We start with a 67-residue minibinder that lays two helices against a GYD domain-containing protein from the Terrabacteria group, covering a helical surface and the neighboring strands.

Here is the target: MALYLYQLSYTADSWKAQIQSPQDVRERVAAAGEKLGGRVVHIWYSMGEYDLVAILEYPDTVTIAAASMMILAGGALKAGKTTPLLTIEDGMEALRKAGEAAGLYKPSM

And here is the starting binder: SVFFGDGRPLNPREQRIEDRAMEEVFDIIDDFERYVEANGGEVSQEYAQRSYRRVKRVVDAAKAEIA

Computed backbone of the complex, before any changes:
Amino acid sequence: MALYLYQLSYTADSWKAQIQSPQDVRERVAAAGEKLGGRVVHIWYSMGEYDLVAILEYPDTVTIAAASMMILAGGALKAGKTTPLLTIEDGMEALRKAGEAAGLYKPSM
Amino acid sequence: SVFFGDGRPLNPREQRIEDRAMEEVFDIIDDFERYVEANGGEVSQEYAQRSYRRVKRVVDAAKAEIA
């Protein structure tokens, strides 16, 4: 399982529908995740370039690609952006590996 | 390994193959997402399926190269 930040913006038509009949947005996001073996970790409305941000968990790379394509092809969104996330532990390991690689670059090469 | 769905360690060669494939996959996802935004959210199911098949080909090739 890996974590992803997903940021999305709704079409004007989707906003009109949501305002007329507000529902818990987690139902829509959970439905996509359930079909593909993923889940919503957390989700928030956002006050910026995007309308909603989510932390999603999916089992592998092919699955997150399918999720992004399925969600956007559903027609409610004008934009979506998928960003793979690292845990702090994985990020620290990446920093450690970078330090080792830098130590391998020697002028006598 | 994120492609095999297990936690087994990869040697440096296997890691390079996986890293390159991951970069390609996220390039394909980014291209699809930018295309959708440029078109106001309109996208055909056929285009989405083609993008998915591109990703699957990259992943399958990386798995074969590691195996």
């Amino acid at each position: 399982m890996a974590l992803y930040l997903y940021q999305l913006s709704y079409t004007a038509d989707s906003w009109k529908a949501q305002i007329q009949s507000p529902q818990d947005v987690r139902e829509r996001v959970a439905a996509a995740g359930e079909k593909l073996g993923g889940r919503v970790v957390h989700i928030w409305y956002s006050m910026g370039e995007y309308d909603l941000v989510a932390i999603l968990e999916y089992p592998d790379t092919v699955t997150i690609a399918a999720a992004s394509m399925m969600i956007l092809a559903g027609g409610a969104l004008k934009a979506g952006k998928t960003t793979p996330l690292l845990t702090i532990e994985d990020g620290m390991e990446a920093l450690r590996k970078a330090g080792e690689a830098a130590g391998l670059y020697k002028p006598s090469m | 390994s994120v492609f095999f769905g297990d936690g087994r360690p990869l040697n440096p060669r296997e890691q390079r193959i996986e890293d390159r494939a991951m970069e390609e996959v996220f390039d394909i996802i980014d291209d699809f997402e930018r295309y959708v935004e440029a078109n106001g959210g309109e996208v055909s199911q056929e285009y989405a399926q083609r993008s998915y098949r591109r990703v699957k080909r990259v992943v399958d090739a990386a798995k074969a190269e590691i195996a």

The binder's first helix presents Phe26, Ile29, Phe32 and Glu33 to the target. Its second helix runs along target Val62, Ala65, Ala66 and Met69. The structures and binding effects we will discuss are all computed, and would need experiments to confirm. Each candidate is one binder mutation made to the current lead, initially this design.

We begin with V55I, in the second helix, where valine touches target Val62 and Ala65. Versus the current lead, V55I is predicted to bind worse. No reliable pose emerges, but there may be little room for the extra carbon.

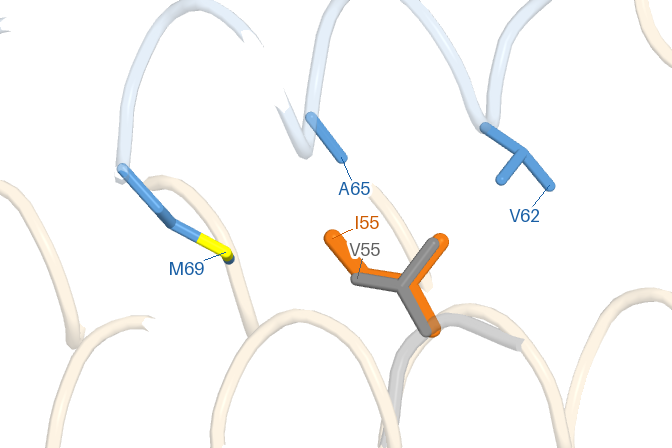
V55I is overlaid on the lead's pose near target Val62, Ala65 and Met69, with the old side chain gray, the new orange and the target blue. Each close-up shows one of several predicted models, with close polar atoms joined by dashes; a bond that most other predictions lack is treated as absent in the text.

F32W changes a first-helix ring that rests on target Met69 and Leu72. For this binder, computed association is disfavored relative to the current lead. Its placement is uncertain; perhaps the larger indole fits this nonpolar patch poorly.

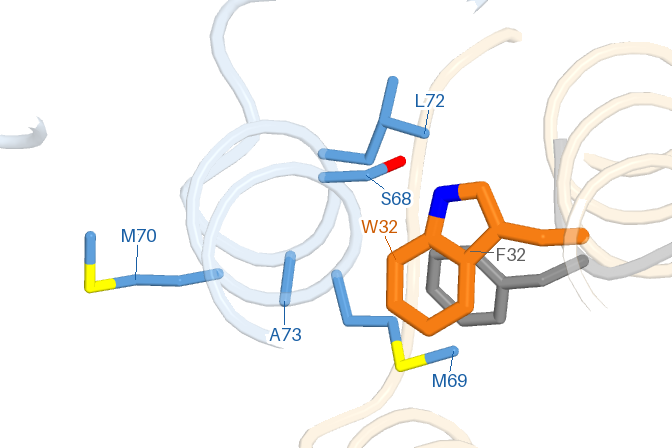
F32W is overlaid on the lead's pose near target Met69 and Leu72.

F32K swaps that same ring, over target Met69 and Leu72, for lysine. The predicted verdict on binding: worsened. Again the pose is unresolved, but a charge probably suits those greasy neighbors badly. We keep phenylalanine.

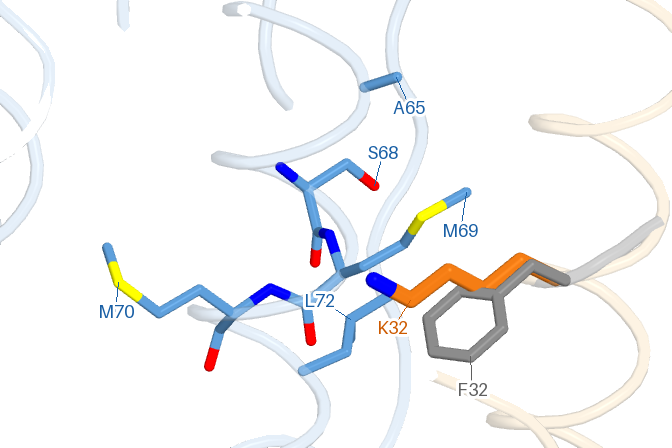
F32K is overlaid on the lead's pose near target Ala65, Met69 and Leu72.

One turn back, I29T replaces the isoleucine lying against target Ala65. Once it is made, the binder is expected to grip more loosely than the current lead. The new contacts are uncertain, though the smaller, more polar threonine plausibly gives up hydrophobic packing.

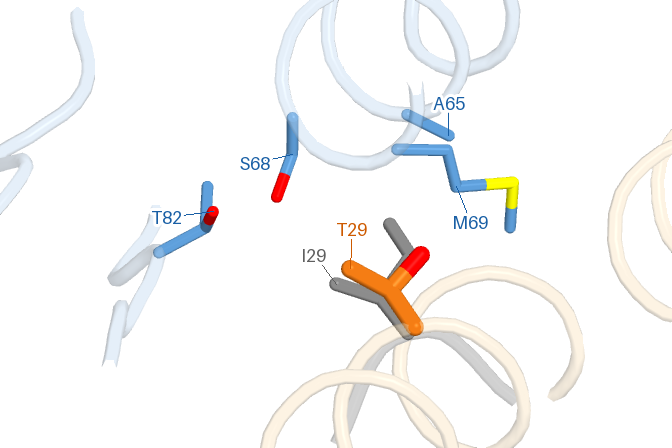
I29T is shown with target Ala65, Ser68, Met69 and Thr82.

Y52L takes us to the second helix, where tyrosine covers target Val62 and Ala66. Versus the current lead, it is predicted to bind better. Leucine leaves target Val62, keeps Ala66 and picks up Ala65 and Met69, suggesting that a compact aliphatic group nestles into this helical face more easily. We carry Y52L forward.

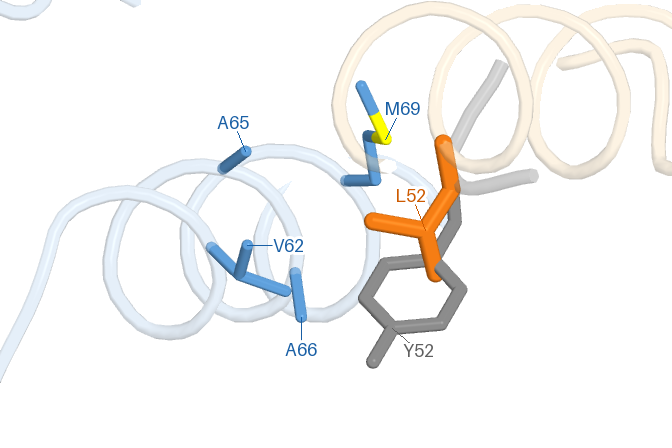
Y52L is shown with target Val62, Ala65, Ala66 and Met69.

Now take E33I. This first-helix glutamate hydrogen-bonds to target Ser68 and to both the side chain and backbone of Thr82, while touching Leu72, Gly80 and Lys81. With isoleucine, computed association is strongly disfavored relative to the current lead. There is no dependable pose, and the likely cause is a side chain that cannot hydrogen-bond.

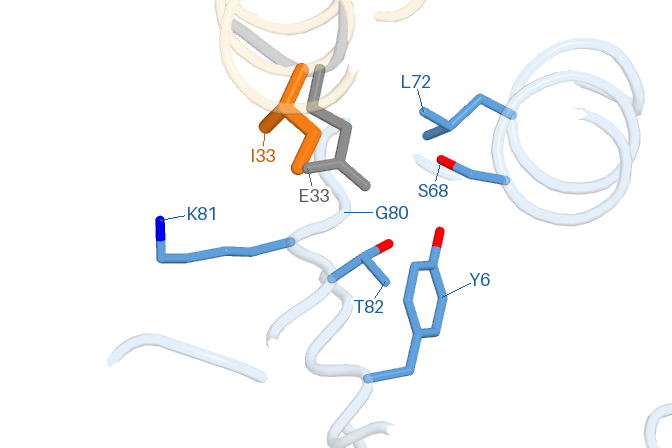
E33I is overlaid on the lead's pose near target Ser68 and Thr82.

E33N offers an amide in place of the carboxylate bonded to target Ser68 and Thr82. The predicted verdict: binding is much worse. The candidate cannot be placed with confidence. Polarity alone seems insufficient, since asparagine has neither glutamate's reach nor its charge.

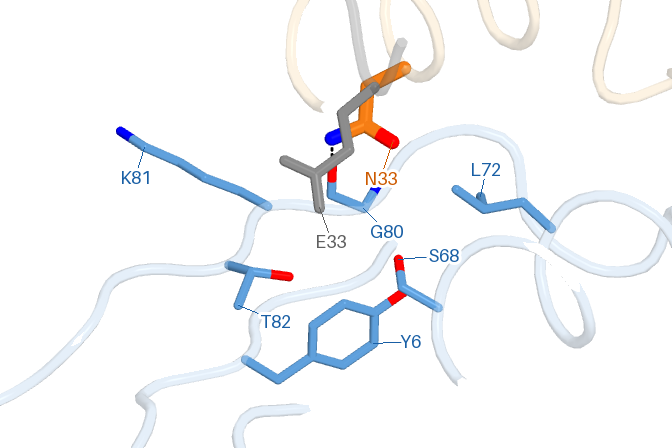
E33N is shown with target Ser68 and Thr82.

V36A trims a valine that leans on target Leu72, late in the first helix. With this mutation, the binder is expected to grip more tightly than the current lead. Alanine still touches that leucine. Elsewhere, binder Gly41 and Gln45 gain hydrogen bonds to the backbones of target Lys78 and Ala73, respectively, and binder Ala48 meets target Met69. The smaller residue may let the proteins settle closer. The lead becomes Y52L+V36A.

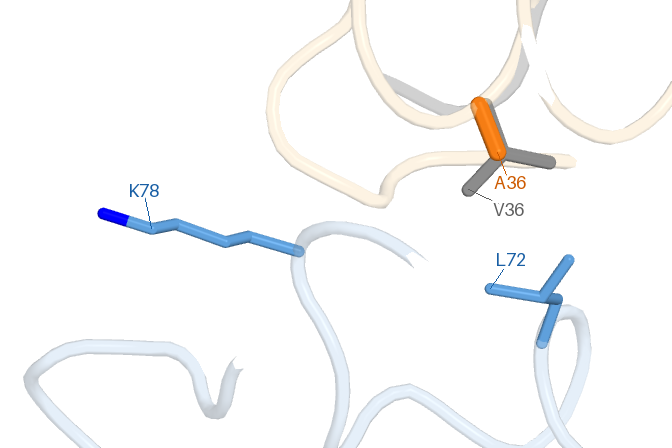
V36A is shown with target Leu72 and Lys78.

V55S puts a small polar residue where valine meets target Val62 and Ala65. Versus the current lead, it is predicted to bind about equally well. Serine only grazes those residues and target Met69, and binder Leu52 loses its contact with that methionine. The thinner packing does not explain the tie. Valine stays.

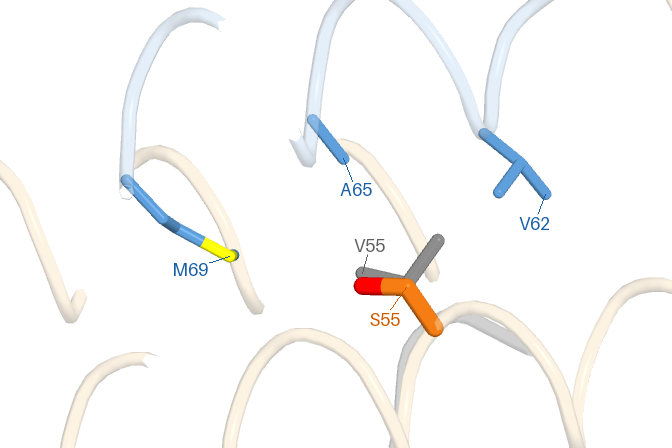
V55S is shown with target Val62, Ala65 and Met69.

I29A cuts the isoleucine on target Ala65 down to a methyl group. For this binder, modelled association is heavily disfavored relative to the current lead. No trustworthy pose results. Together with threonine, this suggests the position needs nonpolar bulk.

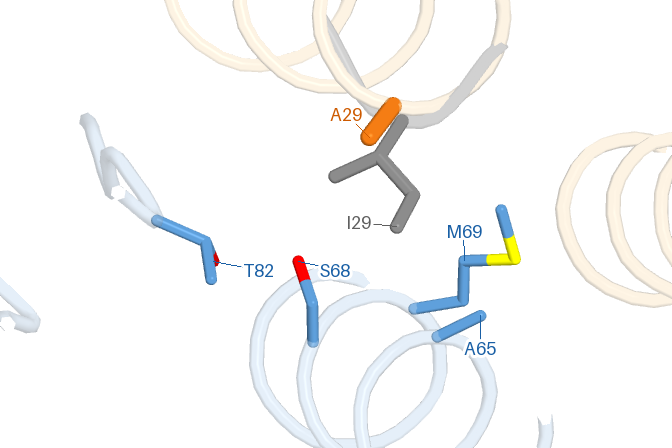
I29A is overlaid on the lead's pose near target Ala65 and Ser68.

E33R reverses the charge on the residue hydrogen-bonded to target Ser68 and Thr82. The computed verdict: sharply worsened binding. We get no settled pose. Arginine donates hydrogen bonds, so it presumably cannot stand in for an acceptor facing hydroxyls and a backbone amide.

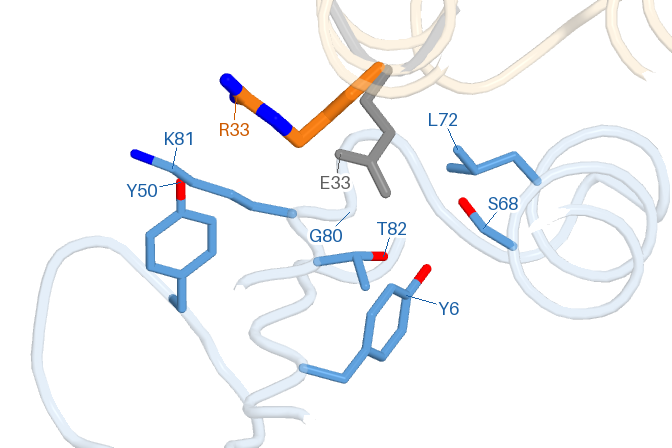
E33R is overlaid on the lead's pose near target Ser68, Lys81 and Thr82.

G40Q sits in the loop between the binder's helices, where glycine just brushes target Thr11, Leu77 and Lys78. Once it is made, the predicted grip is about as tight as the current lead's. Glutamine skims the same residues, apparently finding nothing useful to hold, and the lead is unchanged.

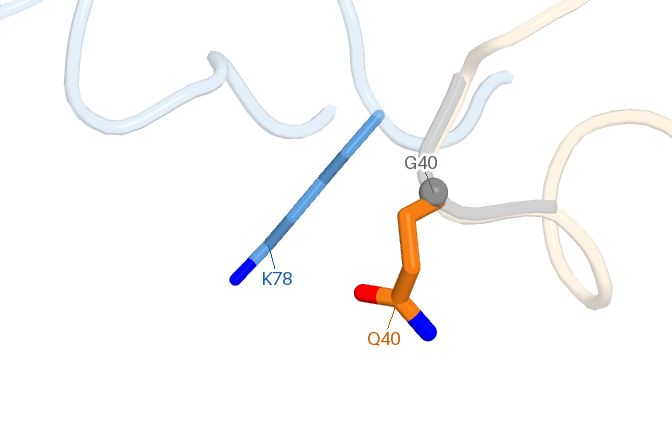
G40Q is shown with target Lys78.

F26R replaces a first-helix ring lying across target Tyr4, Thr82 and Pro84. Versus the current lead, it is predicted to bind far worse. Its position on the target is unclear, but tyrosine and proline make good partners for an aromatic ring, and a flexible, charged chain is probably a poor substitute.

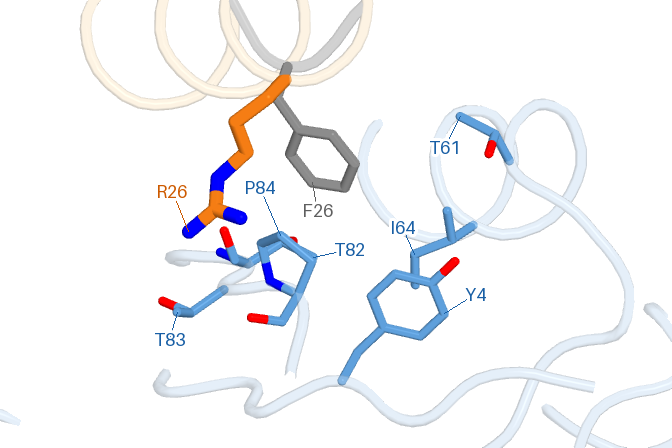
F26R is overlaid on the lead's pose near target Tyr4, Thr82 and Pro84.

K56V changes a second-helix lysine that rests against target Val62. For this binder, computed association is on par with the current lead. Valine hardly reaches that residue, so the contact seems to contribute little. We keep lysine.

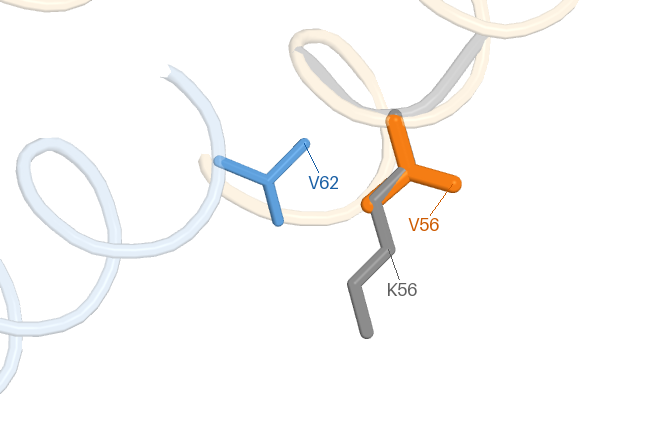
K56V is shown with target Val62.

E33V puts a short, branched side chain where glutamate bridges target Ser68 and Thr82. The predicted verdict: binding is greatly weakened. As with the other replacements here, no convincing pose appears, which again points to the lost carboxylate hydrogen bonds.

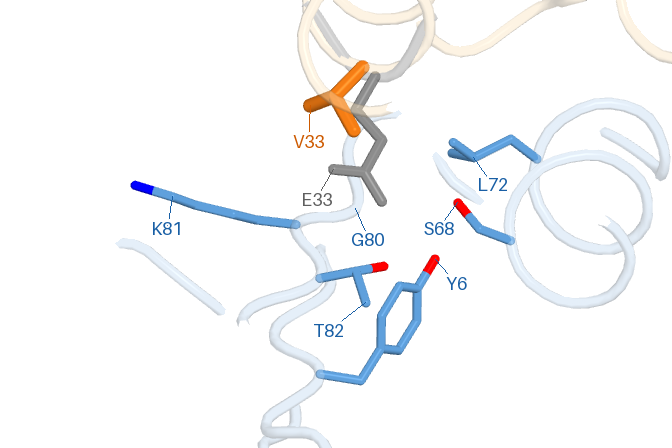
E33V is overlaid on the lead's pose near target Ser68 and Thr82.

V25A shortens a first-helix valine in contact with target Thr61. With it, the binder is expected to hold on more tightly than the current lead. Alanine makes only glancing contact there, while binder Met22 gains packing against target Pro84 and binder Glu33 loses its touch on target Leu72. Removing bulk may allow the helix to reseat. The lead becomes Y52L+V36A+V25A.

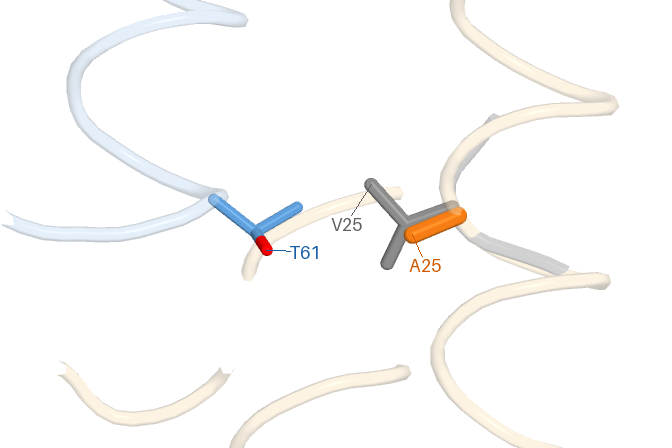
V25A is shown with target Thr61.

G41Q alters the loop glycine whose backbone hydrogen-bonds to that of target Lys78. Versus the current lead, it is predicted to bind worse. That bond disappears, and glutamine merely grazes target Thr11 and Asp13. Target Leu72 loses binder Val43 but regains binder Glu33, and binder Glu37 no longer sits near the like-charged target Glu49. Glycine probably permits a loop shape worth more than these compensations, so it stays.

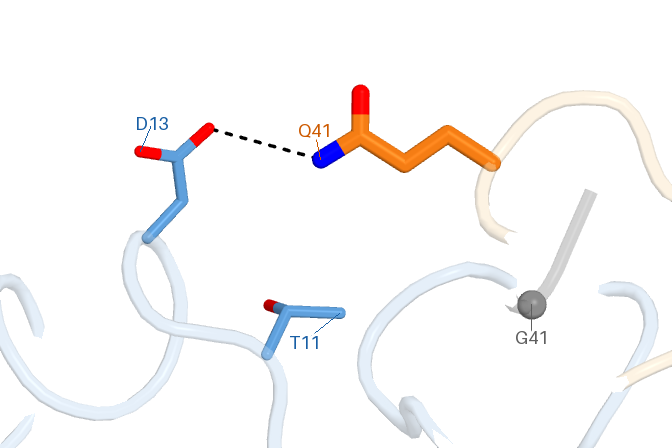
G41Q is shown near target Thr11 and Asp13, with the old binder overlaid on the new pose.

V55K introduces a long, charged side chain where valine contacts target Val62 and Ala65. For this binder, computed association is strongly disfavored relative to the current lead. Without a reliable pose, we can only infer that lysine crowds a tight spot and brings a charge into nonpolar surroundings.

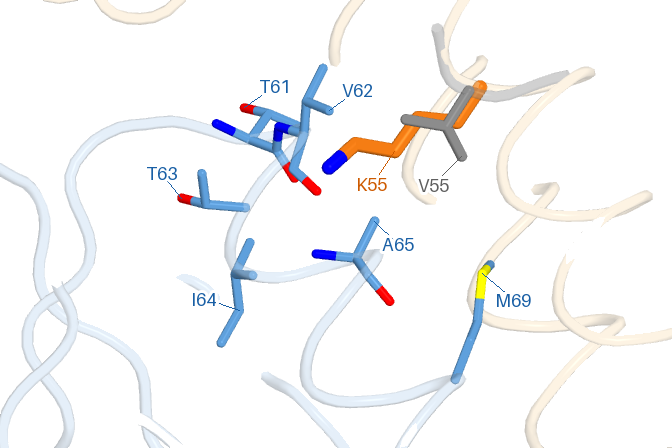
V55K is overlaid on the lead's pose near target Val62 and Ala65.

So the best design of the series is Y52L+V36A+V25A, which has a confidently modelled interface and is predicted to bind far better than the start.

Its sequence is: SVFFGDGRPLNPREQRIEDRAMEEAFDIIDDFERYAEANGGEVSQEYAQRSLRRVKRVVDAAKAEIA

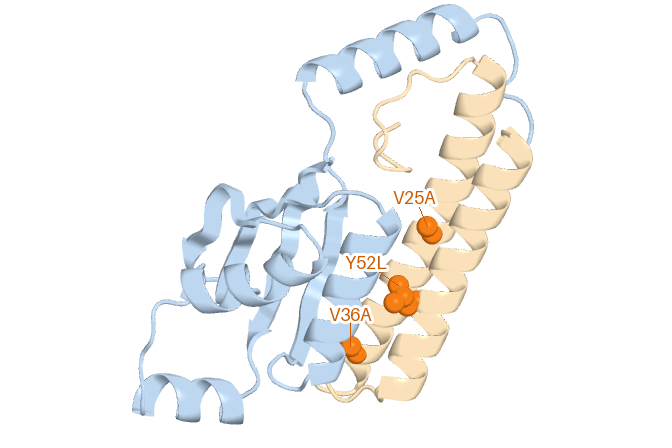
The final complex shows the target in pale blue and the binder in pale orange, with the side chains of Y52L+V36A+V25A as orange spheres.

What, then, does this target want? The predictions favor a polar anchor surrounded by hydrophobic packing. The anchor is binder Glu33, bonded to target Ser68 and Thr82; isoleucine, valine, asparagine and arginine are all very costly there. Around it, they favor binder Phe26 over target Tyr4 and Pro84, binder Ile29 against target Ala65, and binder Phe32 on target Met69 and Leu72. They argue against putting a positive charge in place of either ring, enlarging Phe32 or shrinking Ile29.

Elsewhere on the binder, the predictions favor compact side chains: leucine at 52 against the target's helix, alanine at 25 and 36, and glycine at 41 for the backbone bond to target Lys78. Binder position 55 accepts valine or serine, while the larger isoleucine and especially lysine are best avoided. Binder positions 40 and 56 look more forgiving, though each was tested with only one replacement.